The binder covers a patch on a C-type lectin domain-containing protein from Bacillaceae, made of the end of a helix, the loop that follows it, and strand residues that include one near the end of the chain. The patch offers aromatic rings and a proline to lean against, with asparagines and exposed backbone for hydrogen bonding. All structures and binding effects here come from computer prediction, not from experiments.

The target sequence is: MGIIPFCPRQLQPCEGEQCTERRAEIAVNNFDPVSGLAYLYTPQNISFENASTLCSNQGAFLASINELNQLAHMFTYTDGTGNVQRCPTLFWSTDLSGDPVIVRVMPCSGGNIEVITNFEDCLAHALCVFQ

The starting design, a 78-residue minibinder, is: GPHYNFQFELAPADPEKAKEYLRSLIEKYGDEVKEAVEAFIEFIERREKKGKPELIGILSLKDENGNLLDSKDVKEEN

This is the structural model for those sequences.
């Protein structure tokens, strides 16, 4: 039995109605004072190659898994009843060997991130970090 | 969410001019920006410690709706 190509699902069951707006708010900002990281976020599904090129063209780097963990908190919002809602979002990153991985920030299951290594021909968002 | 957002445009910049401007935002906008400004100054200082050039040539402060509230050109002088 061979490996079946697949991509992680973009839309997650816990996605709130304001998540598209929240991602747009994150994208017009460039500095996260909680993590102390300066970033550039493009809320657009692109290939790993294009994500990497986008970051290097800006003098930045595709966010590492650890940097995505530090920035994951941004992908939430407080709803009208005071409850914190998650905006699960797929991002490109690399493992320690430099190979592509996909990271879901704010997965519905809890925690900050979920690292996904078994995928083929996928698109995800780019988050660049200025080191 | 944050009351104020920071945005920047990449260009070679004077880190002392950038920090001076950032401190001035605390005087103008008060405690609401203080923690964020201090974190940003720490970011600039960490890059200086690593010997990296400052890359943030224009700094902007925006409100929660994206309207421009304040801006400063902190590019290096010739």
């Amino acid at each position: 039995m061979g490996i079946i190509p697949f991509c992680p699902r973009q839309l997650q069951p816990c996605e709130g109605e304001q998540c598209t707006e929240r991602r747009a708010e994150i994208a017009v900002n460039n500095f996260d004072p909680v993590s102390g990281l300066a970033y550039l976020y493009t809320p657009q599904n692109i290939s790993f190659e294009n994500a990497s090129t986008l970051c290097s063209n800006q003098g930045a780097f595709l966010a590492s898994i650890n940097e995505l963990n530090q920035l994951a908190h941004m992908f939430t919002y407080t709803d009208g009843t005071g409850n914190v809602q998650r905006c699960p979002t797929l991002f490109w990153s690399t493992d320690l060997s430099g190979d592509p991985v996909i990271v879901r920030v704010m997965p519905c299951s809890g925690g900050n991130i979920e690292v996904i290594t078994n995928f083929e021909d996928c698109l995800a968002h780019a988050l660049c970090v200025f080191q | 969410g944050p009351h104020y957002n920071f945005q920047f445009e990449l260009a070679p910049a004077d880190p002392e001019k950038a920090k001076e401007y950032l401190r001035s935002l605390i005087e103008k906008y008060g405690d609401e920006v203080k923690e964020a400004v201090e974190a940003f100054i720490e970011f600039i200082e960490r890059r200086e410690k690593k010997g990296k050039p400052e890359l943030i040539g224009i700094l902007s402060l925006k409100d929660e709706n994206g309207n421009l509230l304040d801006s400063k050109d902190v590019k290096e002088e010739n």

The binder meets the target mainly with its first strand and second helix. The strand runs past the target's N30 and F31 and reaches F130, while the helix lies over the target's F31, P33 and A38 and extends toward G36 and Q131. Each variant is compared with the reference, the best design up to that point, which is initially the starting design.

The first swap is K50N, in the binder's second helix, where the lysine only grazes the target's Q131. Predicted binding is essentially unchanged. The asparagine makes no lasting contact with the target, so the lysine's glancing touch was probably worth little. The reference keeps K50.

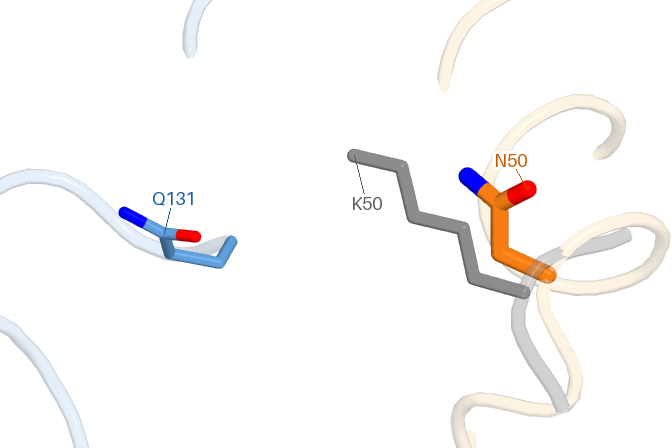
Binder swap K50N beside the target's Q131, with the old side chain in gray, the new one in orange and the target in blue. In every panel, a dashed line is a polar contact in that particular model; only those that persist from model to model count as bonds in the text.

F8Y adds a hydroxyl to a ring on the binder's first strand. F8 rests against the target's N30 and A38, and its backbone hydrogen-bonds to N30. The result is a predicted loss, and F8 stays. The variant cannot be placed on the target with confidence, so there are no new contacts to read. A plausible explanation is that the ring sits in a close-fitting, largely nonpolar spot, where a hydroxyl would need both extra room and a hydrogen-bonding partner.

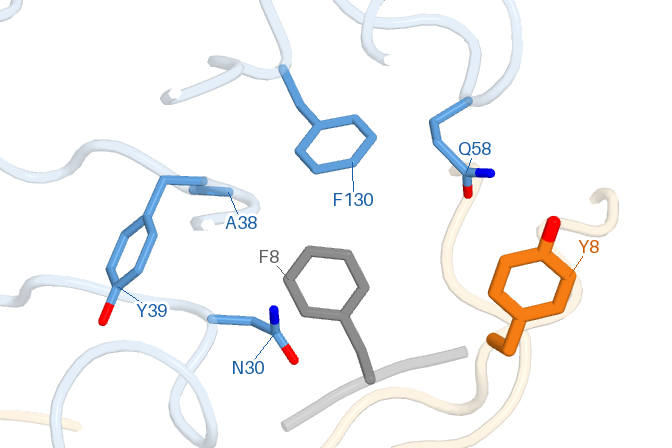
F8Y laid onto the earlier design's pose, with target residues N30, A38, Y39, Q58 and F130.

F6Y makes the same chemical change two residues along the strand. The binder's F6 leans on the target's F31 and shares a backbone-to-backbone hydrogen bond with N30. This time the prediction hardly moves. Y6 keeps the bond to N30 and adds one from its backbone to the target's N29, but the contact with F31 drops away. These changes may roughly cancel, and the variant is not carried forward.

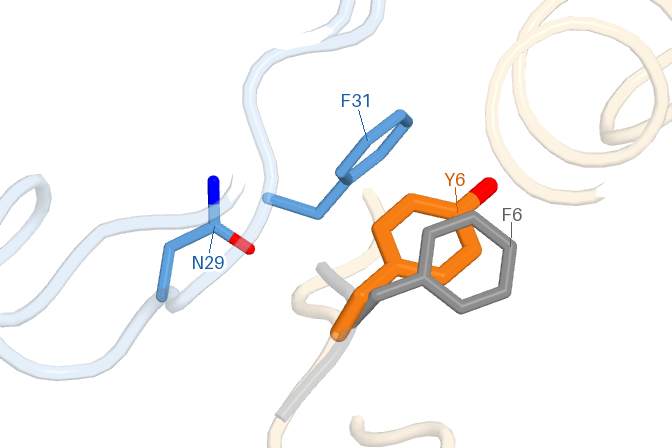
F6Y with the target's N29 and F31.

The next variant combines F6Y with Q7V and R47S. Besides F6 and its contacts with N30 and F31, this replaces Q7, which brushes the target's V28, N29 and N30, and R47, which hydrogen-bonds from the second helix to the backbone of the target's Q131. Together they give a predicted loss and are set aside. No reliable binding arrangement emerges. Since F6Y was neutral alone, suspicion falls on the other two: serine is probably too short to make the arginine's bond, and valine cannot offer glutamine's polar group. Their effects cannot be separated here.

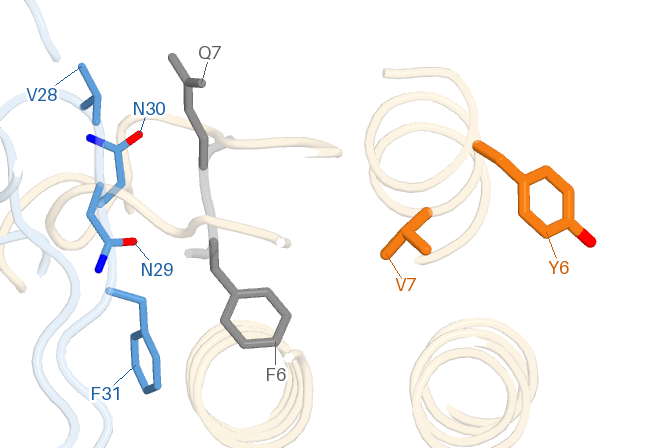
F6Y and Q7V laid onto the earlier design's pose, with target residues V28, N29, N30 and F31.

I56P and L59I, in the binder's second strand, come together with E76K, in a loop near its C-terminus. None of the original residues is in sustained contact with the target. The variant brings a predicted gain and becomes the reference. The new residues stay off the target too, so contacts do not explain the result. Proline restricts the backbone, isoleucine suits strands, and lysine reverses a charge, so an effect on the binder's own fold or electrostatics is conceivable, but no single swap can take the credit.

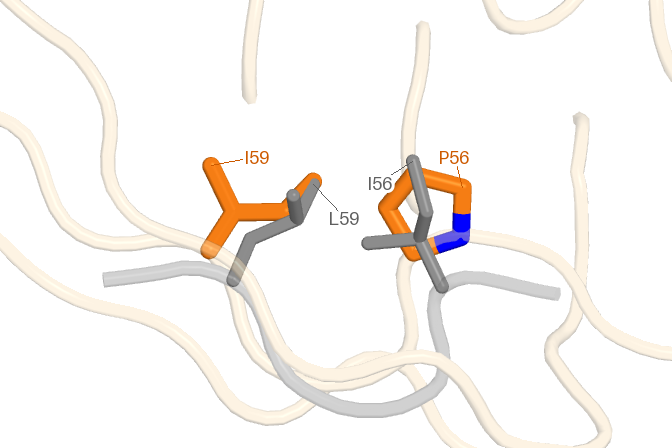
I56P and L59I, with no target residue near enough to be drawn.

E42K reverses a charge on the binder's second helix, at a glutamate that does not engage the target. A predicted gain follows, and K42 joins the reference. The lysine makes no persistent contact either, and elsewhere the binder's N5 loses its touch on the target's N29. Again the contacts offer no explanation. The target has more acidic than basic residues, so a less negative binder might suit it, though that is only an inference.

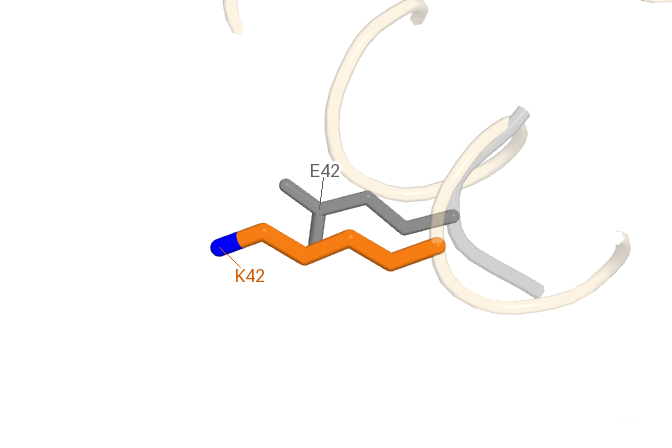
E42K, with no target residue within drawing range.

R46I lies one turn further along that helix, where the arginine hydrogen-bonds to the backbone of the target's G36. Here the predicted loss is large, and R46 is retained. The isoleucine has no regular contact with the target. Arginine's long side chain can deliver a hydrogen-bond donor to an exposed carbonyl, whereas isoleucine is short and has no donor, so the missing bond is the likely cause.

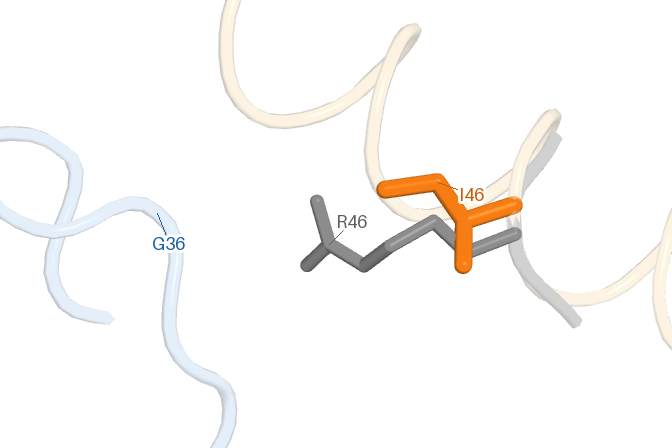
R46I with the target's G36.

Back on the first strand, F6M exchanges the ring that lies against the target's F31 for a flexible, sulfur-containing chain. It yields a predicted gain, making this variant the reference. M6 lies against F31 as well, so the partner is unchanged. Methionine often sits well on aromatic rings and may adapt to this one better than a rigid phenylalanine or tyrosine does, although the contacts alone do not establish that.

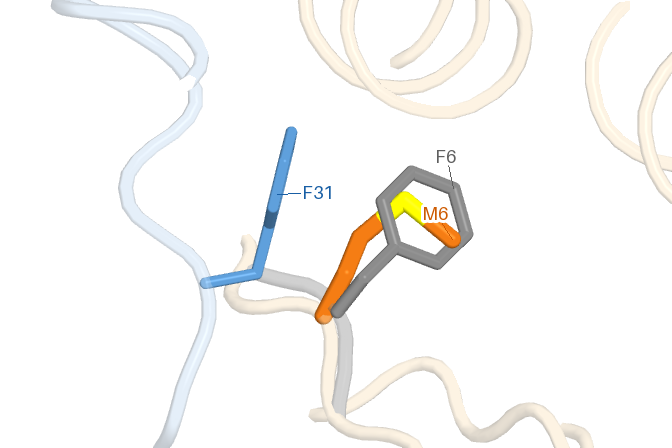
F6M with the target's F31.

F40Y alters another neighbor of the target's F31, a phenylalanine that meets it from the binder's second helix. The swap causes a large predicted loss, so the reference keeps F40. Y40 still touches F31, and the contacts reveal no obvious defect. Perhaps the hydroxyl is forced into nonpolar surroundings, at the interface or within the binder, where it sheds water without finding a partner.

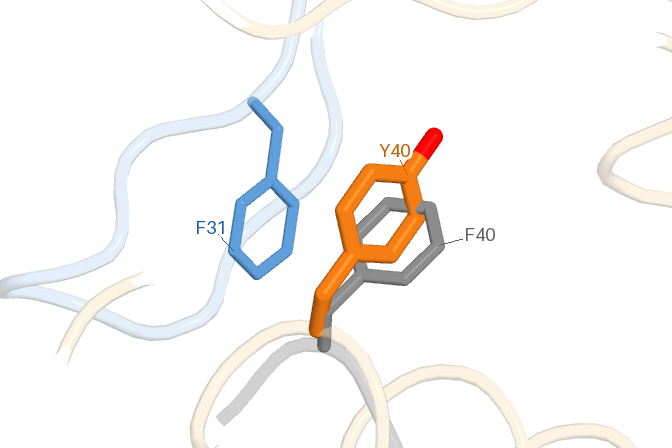
F40Y with the target's F31.

E20A shortens a glutamate in the binder's first helix that has no appreciable contact with the target. Neither a gain nor a loss is predicted, and the swap is not adopted. The alanine is equally uninvolved, as fits a position away from the interface. Removing a negative charge is evidently not enough to help wherever it is done.

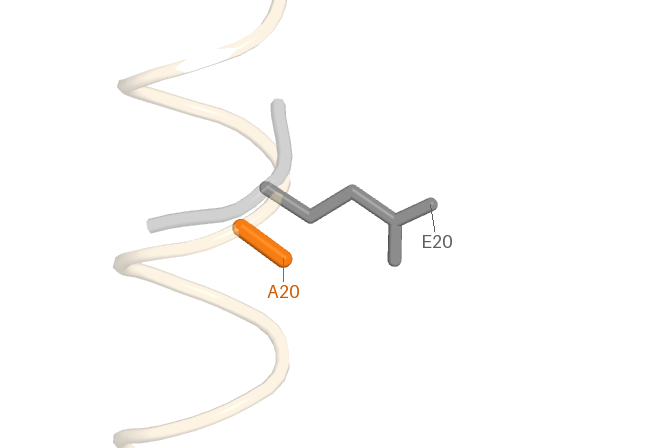
E20A, with no target residue close enough to appear.

E20A then appears alongside M6F and K52L. In the reference, M6 rests on the target's F31, E20 is clear of the target, and the loop residue K52 now only skims the target's Q131. The combination suffers a large predicted loss and is dropped. F6 touches F31 and forms a backbone-to-backbone hydrogen bond with it, A20 stays clear, and L52 skims Q131 much as the lysine did. These contacts do not account for the drop. E20A was neutral alone, so undoing the favorable methionine probably contributes, and putting a greasy leucine in a loop may add to the cost.

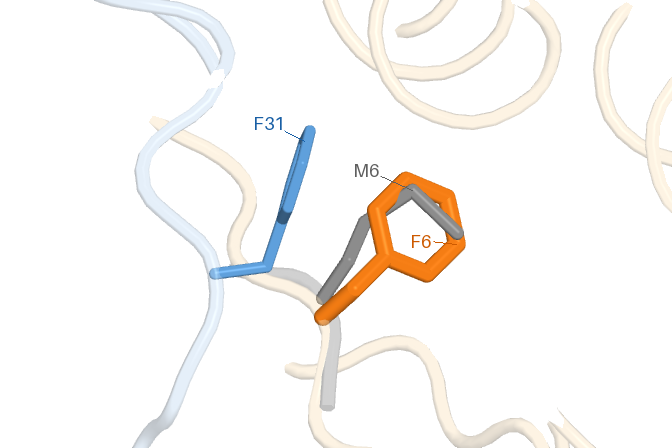
M6F with the target's F31.

F8D, F40K and K62R are tried together. The binder's F8 now nestles against the target's F31 as well as N30 and A38, F40 also meets F31, and K62, on the second strand, lightly touches V28 and N29. A large predicted loss leaves the reference as it is. The model finds no convincing placement for this variant. Two charged groups replacing rings around F31 would be costly to bury, which seems a likelier cause than the conservative K62R, though none is tested alone.

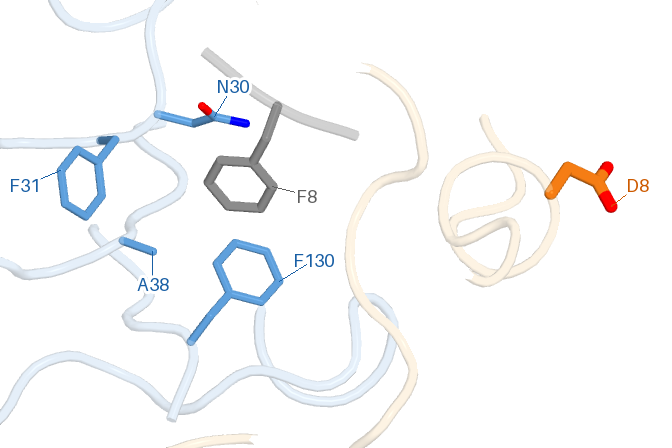
F8D laid onto the earlier design's pose, with target residues N30, F31, A38 and F130.

Another variant carries Q7I, L10I and E64R. In the reference, Q7 hydrogen-bonds to the backbone of the target's V28, L10 sits against F130, and the loop residue E64 just reaches E25. This too ends in a large predicted loss and is not kept. I7 leans on the target's N29 but lacks the bond to V28, I10 touches Q58 as well as F130, and R64 makes no durable contact, so no salt bridge to E25 appears. The lost hydrogen bond or the different shape at position 10 could be responsible, but the blame cannot be assigned.

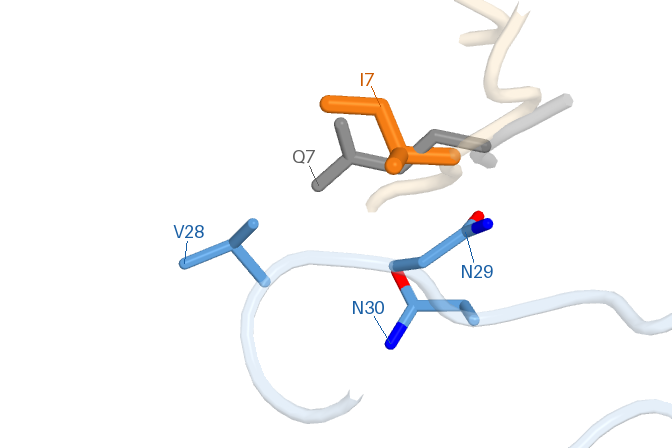
Q7I with the target's V28, N29 and N30.

A36R and A39F enlarge two alanines on the binder's second helix, and K62S accompanies them. A36 lies against the target's P33, A39 against both F31 and P33, and K62 brushes V28 and N29. The predicted loss is large, and all three swaps are discarded. The complex is too uncertain for its contacts to be read. The alanines probably let the helix approach P33 closely, and bulky replacements would push it away, although a contribution from K62S cannot be excluded.

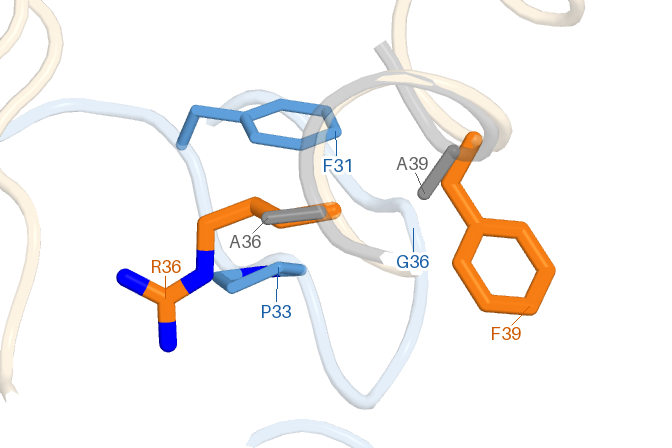
A39F and A36R laid onto the earlier design's pose, with target residues F31, P33 and G36.

F8L, L10M and R47W change both the strand and the helix. They replace the ring against the target's N30, F31 and A38, the leucine against F130, and the arginine bonded to the backbone of Q131. Again there is a large predicted loss, and the reference stands. No trustworthy docked structure results. Leucine may underfill the space of F8, and tryptophan is unlikely to reproduce arginine's reach, but these remain guesses about swaps made together.

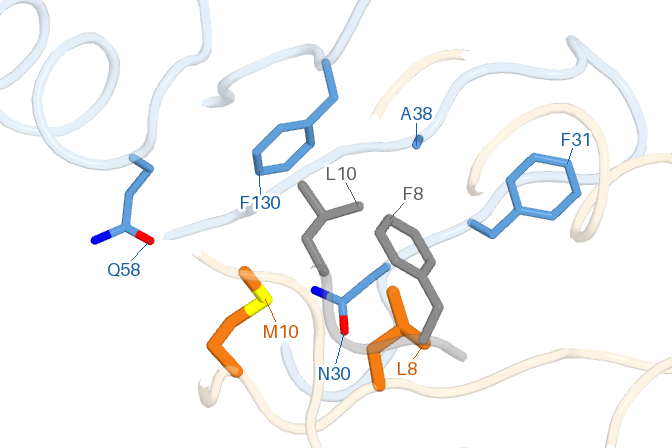
F8L and L10M with target residues N30, F31, A38, Q58 and F130.

M6N, L10F and F40L alter the binder's M6 and F40, both touching the target's F31, and L10, which touches F130. The variant shows a large predicted loss and is not retained. Its position on the target is unresolved. A polar asparagine and a smaller leucine could leave F31 poorly covered, while phenylalanine could crowd F130, and any or all of these may matter.

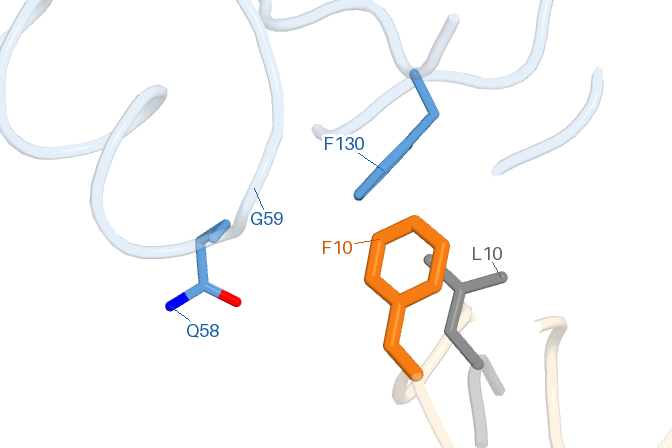
L10F laid onto the earlier design's pose, with target residues Q58, G59 and F130.

The best design overall carries F6M, E42K, I56P, L59I and E76K: GPHYNMQFELAPADPEKAKEYLRSLIEKYGDEVKEAVEAFIKFIERREKKGKPELPGIISLKDENGNLLDSKDVKKEN

It shows a large predicted gain over the start, and its interface is modelled with confidence. Of the five swaps, only F6M touches the target directly. The binder's N5 is also back against the target's N29.

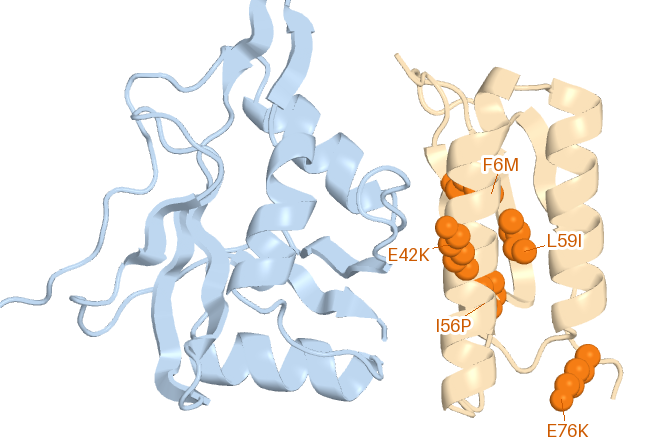
The whole final complex, with the target in pale blue, the binder in pale orange and side chains that differ from the start as orange spheres.

The predictions favor a binder that surrounds the target's F31 with nonpolar side chains: methionine at position 6, alanine at 39, and phenylalanine at 8, 40 and 43, although 43 was never varied. Positions 8 and 43 also cover the target's A38, and L10 and F43 cover F130. Small residues at 36 and 39 appear to suit P33. Around this center, the favored design hydrogen-bonds from the backbone of F8 to the target's N30, and from Q7, R46 and R47 to the backbone of V28, G36 and Q131 respectively. The evidence is firmest for R46, since Q7, L10, R47 and the two alanines were changed only in combinations. Away from the interface, lysine at 42 is favored, as is the set of P56, I59 and K76. The predictions argue against hydroxyls on the rings at 8 and 40 and against losing the long donor at 46, and, less directly, against charges beside F31, bulk facing P33, and nonpolar replacements for the other hydrogen-bonding side chains.